The target was the Fe-S cluster assembly ATPase SufC.

Target sequence: MSKNLLTINDLKVEVADDNKEILKGINLKVNKGEIHVIMGPNGGGKSTLAYTLMGHPKYKITNGEIIFCDTKINDLKTHQRAKMGLFLSFQYPEEIEGVTVEEFLRTAKTAITDEQQKIIPFKRLINKKMEELSMNEEYASRYLNVGFSGGEKKKNEILQMSILNPKLSILDETDSGLDVDAIKIVAEGVNKIRNDENAFLIITHYNKLLEYIKPDFVHILLNGRIVKSGGIELADEIDEYGYEKIKNEFAGL

Starting minibinder sequence: MTDKELRKYLIRMAKAQLKMGKKLAKEDPDDDELIFTIHVTKQVLEDLENYPNANLRYLQYVLYQAGGALIGIQKRQERRREDDENN

In silico complex, binder last:
Amino acid sequence: MSKNLLTINDLKVEVADDNKEILKGINLKVNKGEIHVIMGPNGGGKSTLAYTLMGHPKYKITNGEIIFCDTKINDLKTHQRAKMGLFLSFQYPEEIEGVTVEEFLRTAKTAITDEQQKIIPFKRLINKKMEELSMNEEYASRYLNVGFSGGEKKKNEILQMSILNPKLSILDETDSGLDVDAIKIVAEGVNKIRNDENAFLIITHYNKLLEYIKPDFVHILLNGRIVKSGGIELADEIDEYGYEKIKNEFAGL
Amino acid sequence: MTDKELRKYLIRMAKAQLKMGKKLAKEDPDDDELIFTIHVTKQVLEDLENYPNANLRYLQYVLYQAGGALIGIQKRQERRREDDENN
Repeated sequence: MSKNLLTINDLKVEVADDNKEILKGINLKVNKGEIHVIMGPNGGGKSTLAYTLMGHPKYKITNGEIIFCDTKINDLKTHQRAKMGLFLSFQYPEEIEGVTVEEFLRTAKTAITDEQQKIIPFKRLINKKMEELSMNEEYASRYLNVGFSGGEKKKNEILQMSILNPKLSILDETDSGLDVDAIKIVAEGVNKIRNDENAFLIITHYNKLLEYIKPDFVHILLNGRIVKSGGIELADEIDEYGYEKIKNEFAGL
Repeated sequence: MTDKELRKYLIRMAKAQLKMGKKLAKEDPDDDELIFTIHVTKQVLEDLENYPNANLRYLQYVLYQAGGALIGIQKRQERRREDDENN
């Protein structure tokens, strides 16, 4: 019996500066414990949906509602939404001199929970999570992202989610140009973090990620609308035929 | 550091980050990540200046995230300029 975590009702979104409609009536429900994948061609509105959920000023909601944790969030500030448990995988800070991974995460967890994180117990927690993620234990004492490989930076994003324990993680994988190693890091992290209380909304062009993550739902976003939803077999259809077959089906609607 | 001192520090940090963001926007005025980061920083500054009950530790965390994103954007612009000079 999953509980509803996110409900989007008839969401219409324009670019604020020129009133160009990008999202033309999105309906989506995400329950706790679910992994949802949104696929579609570039320019179909995938990133617009993610940014609108986080309150990006470029995008104006002209109709509909976003309900997260039984609260309408349309008018909440971005950081208020994030404090409610909405995690957007946006640009990871490259380097913050003088701030270790441990200090950064302890400060972040203290801020989100409103509970002071004691140094020794927190160090035990972060070491446990790093061991689960196959990360070197010295990682926590390094300055954030200084000298990290691309794979280590990706693991750091996963570590943040493991420590902060968001209710809904939005992962935008549209720009990664995924190689197999990067795909595996993301997939392994999601599979280790997922539980009956959290959920994931993953935005991607590419089926390769789905070889390692078993989504509960796949949604096809074309021209600002979710035109088809299903399981993993829908992603297999896109892999085999591309978007042209579905575009023809949508054009007949 | 007292809450009053922390609030003043965070206000200075947010203003410095906005100056950095505006400088970066001269090169990339339509960069969605930059626009978003500037907006979040402005929201934090508004809370710091206008809401006595603002959660200063949470706002500090948000500013650290925004600051890191600005540094990442700056590095992306620097790499792009280097690539253009090599062509």

Every structure and binding outcome described here was predicted by computation, and none was measured.

The first candidate carried F36Y, in helix 2 of the binder, and its modelled interaction was about as strong as that of the starting design. F36 had rested against the target's M54, H56, T78, L88 and F90. Tyrosine kept most of these neighbours, trading L88 for the target's Y51, and elsewhere binder Q65 gained a hydrogen bond to target Q160. The site seemed to accept a hydroxyl on the ring without profiting from it. The starting sequence remained the working design.

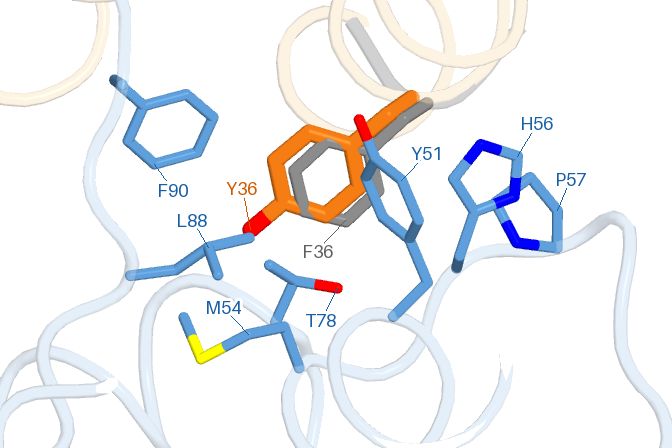
Binder edit F36Y, with the old side chain in gray, the new one in orange, and target residues Y51, M54, H56, P57, T78, L88 and F90 in blue. Throughout, dashed lines are the polar contacts of just the one model drawn; only those that persist from model to model count as bonds in the text.

With F36R at the same position, the modelled interaction got weaker. Phenylalanine had been seated among the target's M54, L88, F90 and their neighbours, whereas the arginine candidate could not be placed reliably, so there were no new contacts to compare. A plausible reading is that a flexible, charged side chain was a poor substitute for an aromatic ring on this fairly hydrophobic patch. F36 stayed.

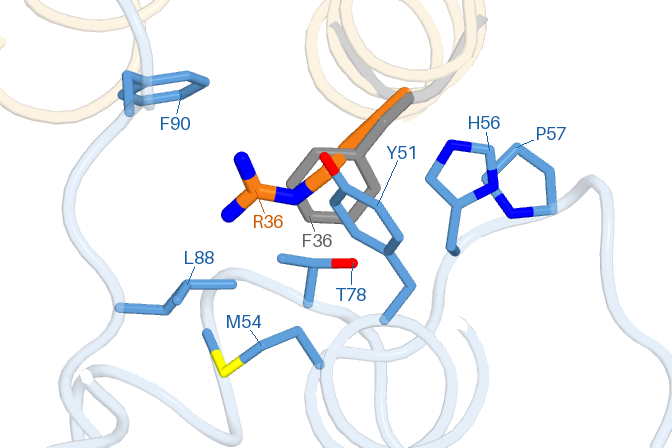
F36R on the binder, shown with target residues including M54, H56, T78, L88 and F90.

Y61L, in helix 3, made the binder more likely to bind, by the model. The tyrosine had lain against F104 and A108 on a target helix, and leucine touched both while also reaching A111. Elsewhere, binder Q65 picked up a contact with target P93, and binder E33 lost its contact with target Q91. Phenylalanine and alanine side chains offer a hydroxyl no good hydrogen-bonding partner, which may be why a purely nonpolar residue suited this surface better. Y61L entered the working design.

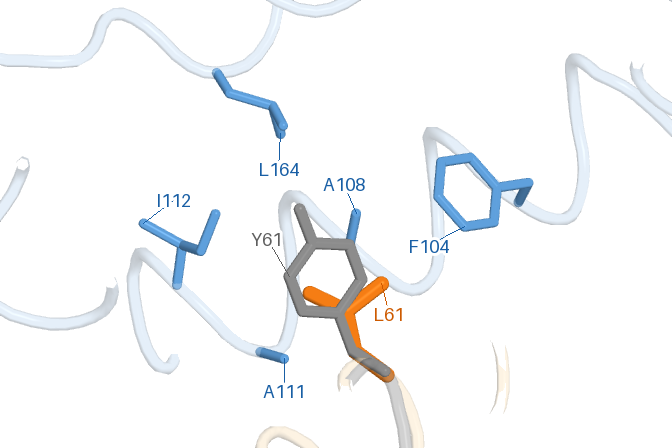
Binder edit Y61L beside the target's F104, A108, A111, I112 and L164.

The helix 2 edit Q43E left the modelled interaction essentially unchanged. Like the glutamine before it, glutamate leaned on target K77 and hydrogen-bonded to the backbone of target T78, while the contact between binder Q65 and target P93 disappeared. An acid next to a lysine might be expected to help, but no salt bridge appeared between them. The working design kept Q43.

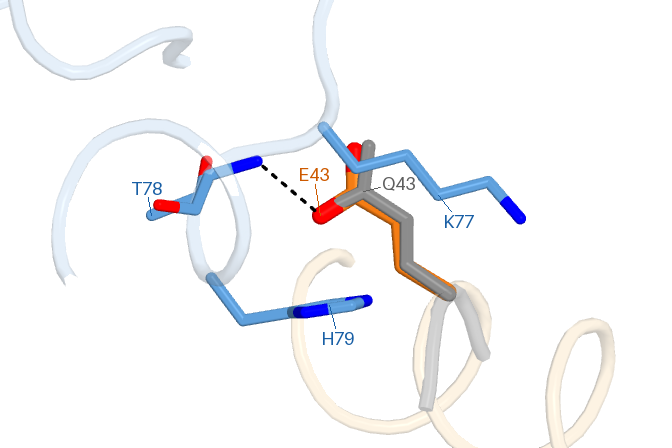
Binder edit Q43E with the target's K77, T78 and H79.

The next candidate combined D32Y in helix 2 with G68E in helix 3 and was far less likely to bind, by the model. D32 had formed a salt bridge with target K58, made a backbone hydrogen bond to target H56 and rested against target Y51. G68 had only grazed the target loop running from P93 to I96. The prediction gave no trustworthy arrangement for the edited complex. Tyrosine cannot preserve the salt bridge, and glutamate would add bulk and negative charge near the target's E94 and E95, so either edit or both could have done the damage. Neither was kept.

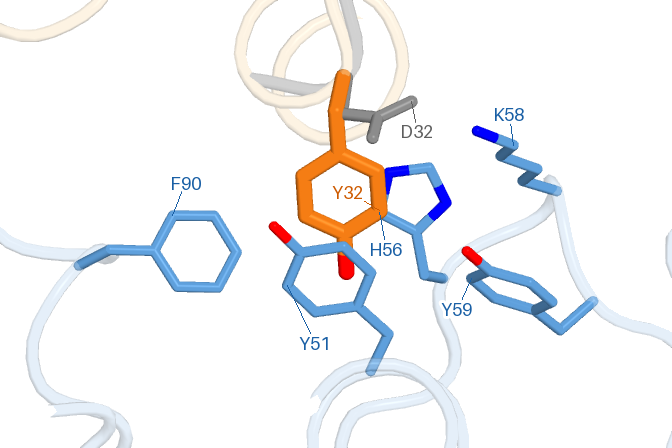
Binder edit D32Y, laid onto the earlier design's pose, with target residues Y51, H56, K58, Y59 and F90.

The modelled interaction got stronger with E33Q, in helix 2. In the working design E33 had made only glancing contact with target F90, whereas glutamine settled against target Y92. Binder Q65 meanwhile lost its contact with target P93. Y92 leads into an acidic stretch of the target that includes E94, E95 and E97, so removing a negative charge may have mattered as much as the new packing. E33Q was carried forward.

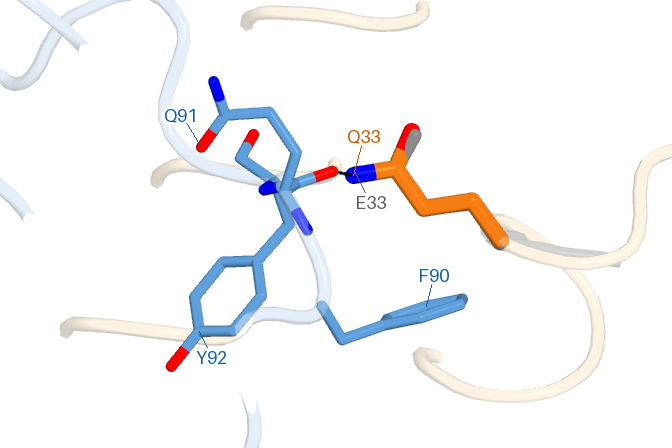
E33Q on the binder, near the target's F90, Q91 and Y92.

Back in helix 3, L61F strengthened the modelled interaction. Phenylalanine met the same target residues as leucine had, namely F104, A108 and A111. Away from the edit, binder F36 gained a contact with target Q91, and binder Q33 lost its packing against target Y92. The unchanged partners at position 61 do not explain the gain, although a broad ring may have covered the nonpolar surface more fully than leucine, without the hydroxyl of the original tyrosine. The working design now had F61.

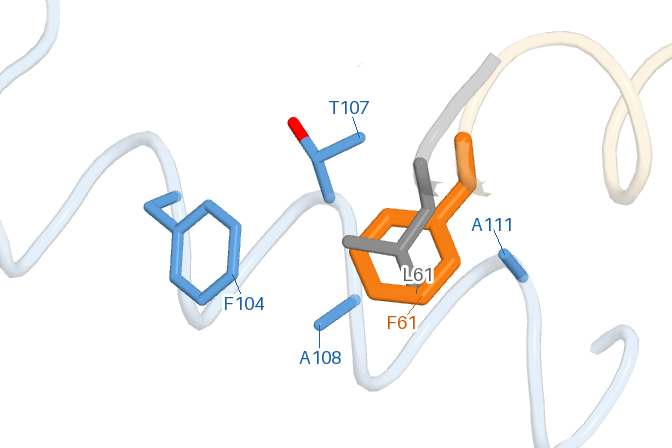
Binder edit L61F against target residues F104, T107, A108 and A111.

Q33F and Q43M in helix 2 came together with G72A in helix 3, and the modelled interaction became much weaker. Beforehand, Q33 had lightly brushed the target's F90, Y92 and E94, Q43 had rested on target K77 and hydrogen-bonded to the backbone of T78, and G72 had sat just within reach of target E94. Afterwards the binder had no dependable position on the target. Methionine lacks glutamine's hydrogen-bonding amide, and the larger residues at 33 and 72 might have crowded the target loop around E94, but these possibilities could not be separated. All three edits were dropped.

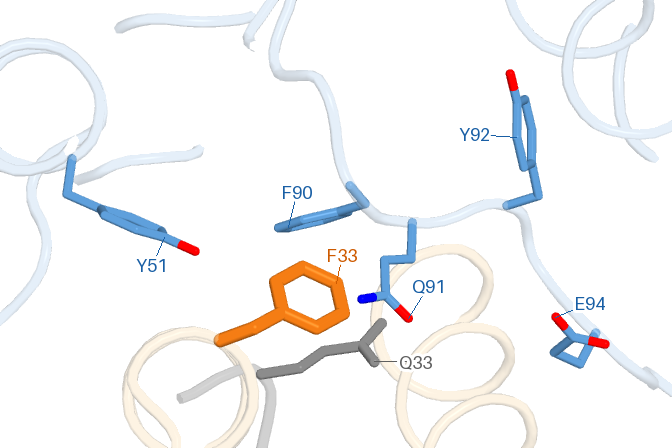
Binder edit Q33F with the target's Y51, F90, Q91, Y92 and E94.

A candidate pairing Y51K, in the binder loop between helices 2 and 3, with Y64M in helix 3 was more likely to bind, by the model. Binder position 51 stayed at the fringe of the interface, with tyrosine skimming target K77 and lysine skimming target Q80. At position 64, tyrosine had been lying against target T107, and methionine reached both T107 and F104. A flexible nonpolar chain fitting beside binder F61 is an appealing explanation, though neither edit was tested alone. Both joined the working design.

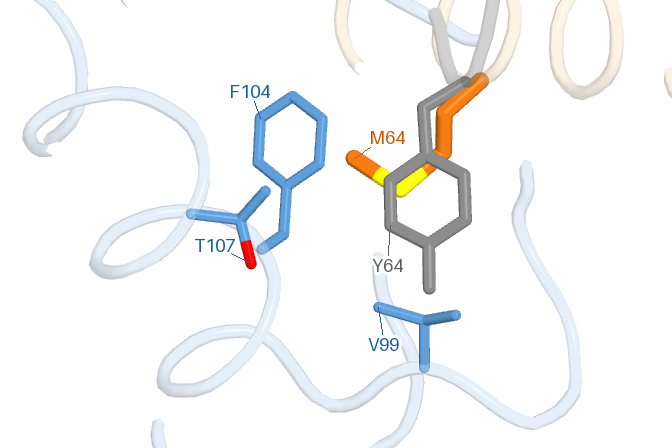
Y64M on the binder, alongside target residues V99, F104 and T107.

I71T, further along helix 3, made no appreciable difference to the modelled interaction. Neither isoleucine nor threonine held a lasting contact with the target, which probably explains why a smaller, more polar side chain mattered so little. I71 was retained.

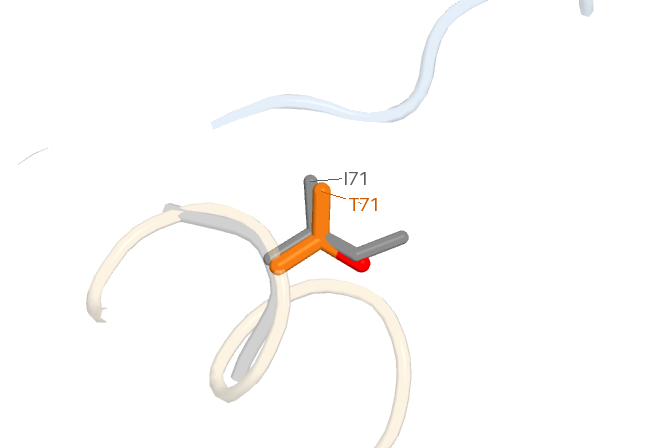
Binder edit I71T, with no target residue close enough to be drawn.

When V40S and Q43E in helix 2 were combined with R76H in helix 3, the modelled interaction got stronger. V40 had pressed against target T78, which the smaller serine only grazed. E43 kept the glutamine's contact with target K77 and its hydrogen bond to the T78 backbone, and it added packing and a further hydrogen bond to T78. R76 had formed a salt bridge with target E94, whereas histidine had no stable partner.

Since Q43E alone had made no difference in an earlier design, its closer engagement of T78 may have depended on its surroundings, perhaps on room left by the serine. That is an inference, and no single edit could be given the credit. All three were carried forward.

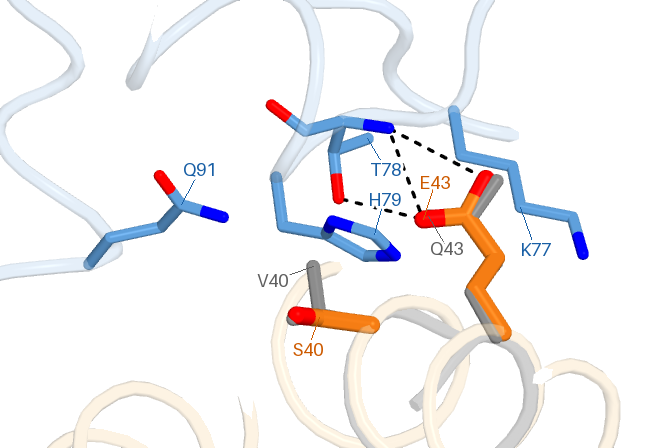
Binder edits Q43E and V40S with target residues K77, T78, H79 and Q91.

F61I left the binder less likely to bind, by the model. Phenylalanine had covered the target's F104, A108 and A111, while isoleucine kept A108, picked up T107 and lost the other two. Binder M64 also lost its contact with T107, and new contacts from binder V44 to target H79 and from binder Y58 to target I112 evidently did not compensate. Isoleucine branches close to the backbone and may have been unable to span F104 to A111 as leucine and phenylalanine had, which suggests that shape mattered as well as hydrophobicity. F61 stayed in the working design.

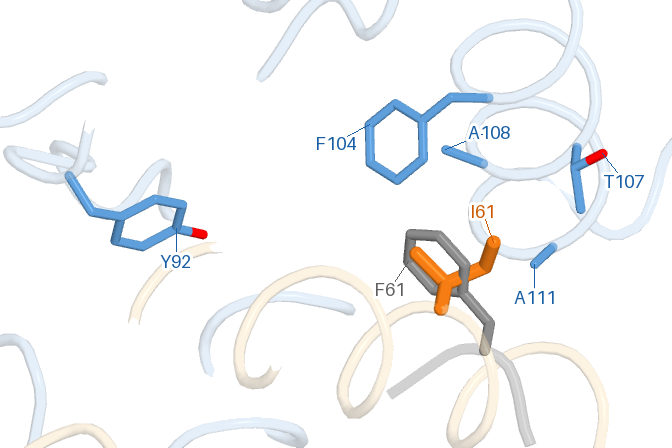
F61I on the binder, facing the target's Y92, F104, T107, A108 and A111.

H76R restored the original residue near the end of helix 3, and the candidate was about as likely to bind as the working design, by the model. Histidine had made no persistent contact, and the returning arginine merely brushed target E94 without re-forming its salt bridge. This suggested that position 76 contributed little, and that the earlier gain from three edits owed more to V40S, Q43E or their combination. H76 was kept.

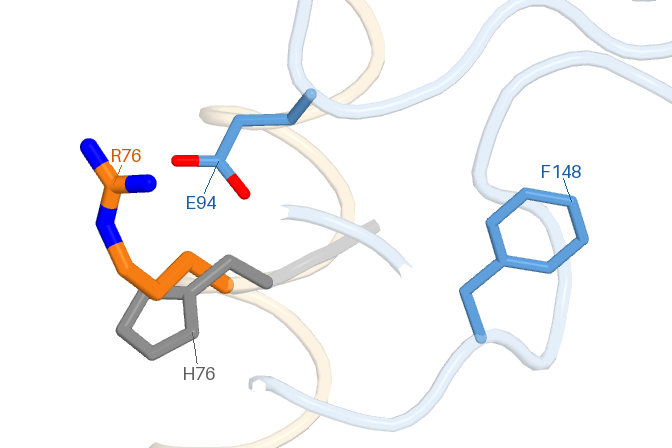
Binder edit H76R with target residues E94 and F148.

The modelled interaction held steady with L59F, near the start of helix 3. Leucine and phenylalanine both lay against target H79. Elsewhere, binder V44 gained a contact with H79, binder F61 reached target I112, and binder Q65 formed a hydrogen bond to target E94. These additions brought no clear benefit, so extra contacts were not in themselves a sign of stronger predicted binding. The working design retained L59.

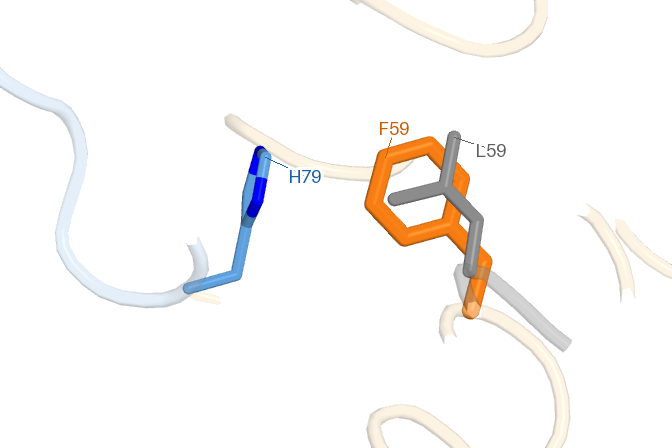
Binder edit L59F next to the target's H79.

Another candidate carried F36L and E43K in helix 2 along with G68N in helix 3, and its modelled interaction was far weaker. In the working design, F36 had nestled among the target's M54, H56, T78, F90 and Q91, E43 had touched target K77 and hydrogen-bonded to T78, and G68 had skimmed target P93, E95 and I96. How the edited binder would sit was too uncertain to give new contacts. Leucine may have underfilled the aromatic site, lysine would put a positive charge beside K77, and asparagine may have needed space that glycine did not. The loss could not be assigned to any one edit, and none was kept.

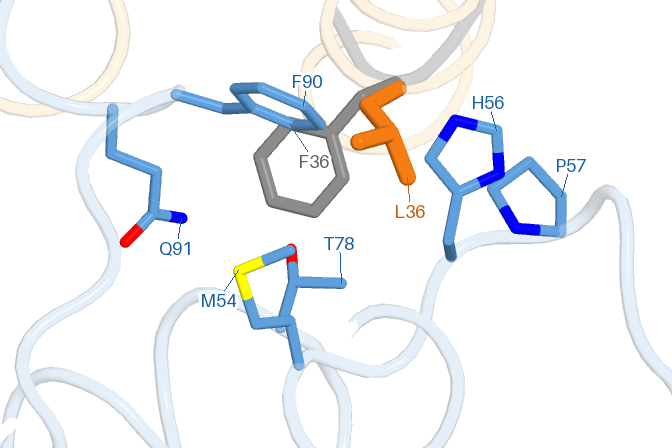
Binder edit F36L, laid onto the earlier design's pose, with target residues M54, H56, P57, T78, F90 and Q91.

The best design overall was the working design that emerged from the V40S, Q43E and R76H candidate. It differed from the start by E33Q, V40S, Q43E, Y51K, Y61F, Y64M and R76H. By the model, it was far more likely to bind than the starting design, and its interface was predicted with confidence.

Final minibinder sequence: MTDKELRKYLIRMAKAQLKMGKKLAKEDPDDDQLIFTIHSTKEVLEDLENKPNANLRYLQFVLMQAGGALIGIQKHQERRREDDENN

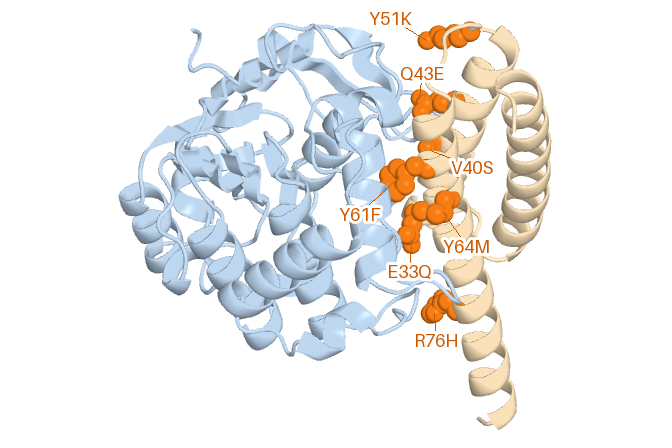
The whole final complex, with the target in pale blue, the binder in pale orange and the side chains that differ from the start as orange spheres.

Taken together, the predictions favored a binder with a nonpolar anchor on each of two helices. On helix 3, the clearest evidence was at position 61, where phenylalanine did best, spanning the target's F104, A108 and A111. Methionine at 64, adopted alongside another edit, extended that patch over target F104 and T107. On helix 2, position 36 did well with an aromatic ring, either phenylalanine or tyrosine, against the target's M54, H56, T78 and F90, and neutral glutamine was preferred to glutamate at 33.

Around these anchors, the favored design largely matched the target's charges. Binder D32 paired with target K58, binder E46 and D47 with target K77, and binder K75 with target E95 and E97, while binder E43, accompanied by a small serine at 40, hydrogen-bonded to target T78. Binder Y58, L59 and V62 gathered around target H79, and binder N55 and Q65 hydrogen-bonded to target D114 and the Q91 backbone, respectively. Most of these positions were never varied alone, so their importance was inferred from the structure. Binder K51 was an exception to the charge matching, lying close to the like-charged target K77.

The predictions disfavored arginine at binder position 36 and isoleucine at 61. The largest losses all came from combinations that replaced a polar contact at 32 or 43 while also enlarging G68 or G72, which faced the target loop around E94. Those effects were never separated, so the course the predictions favored was to preserve the polar contacts and leave both glycines in place.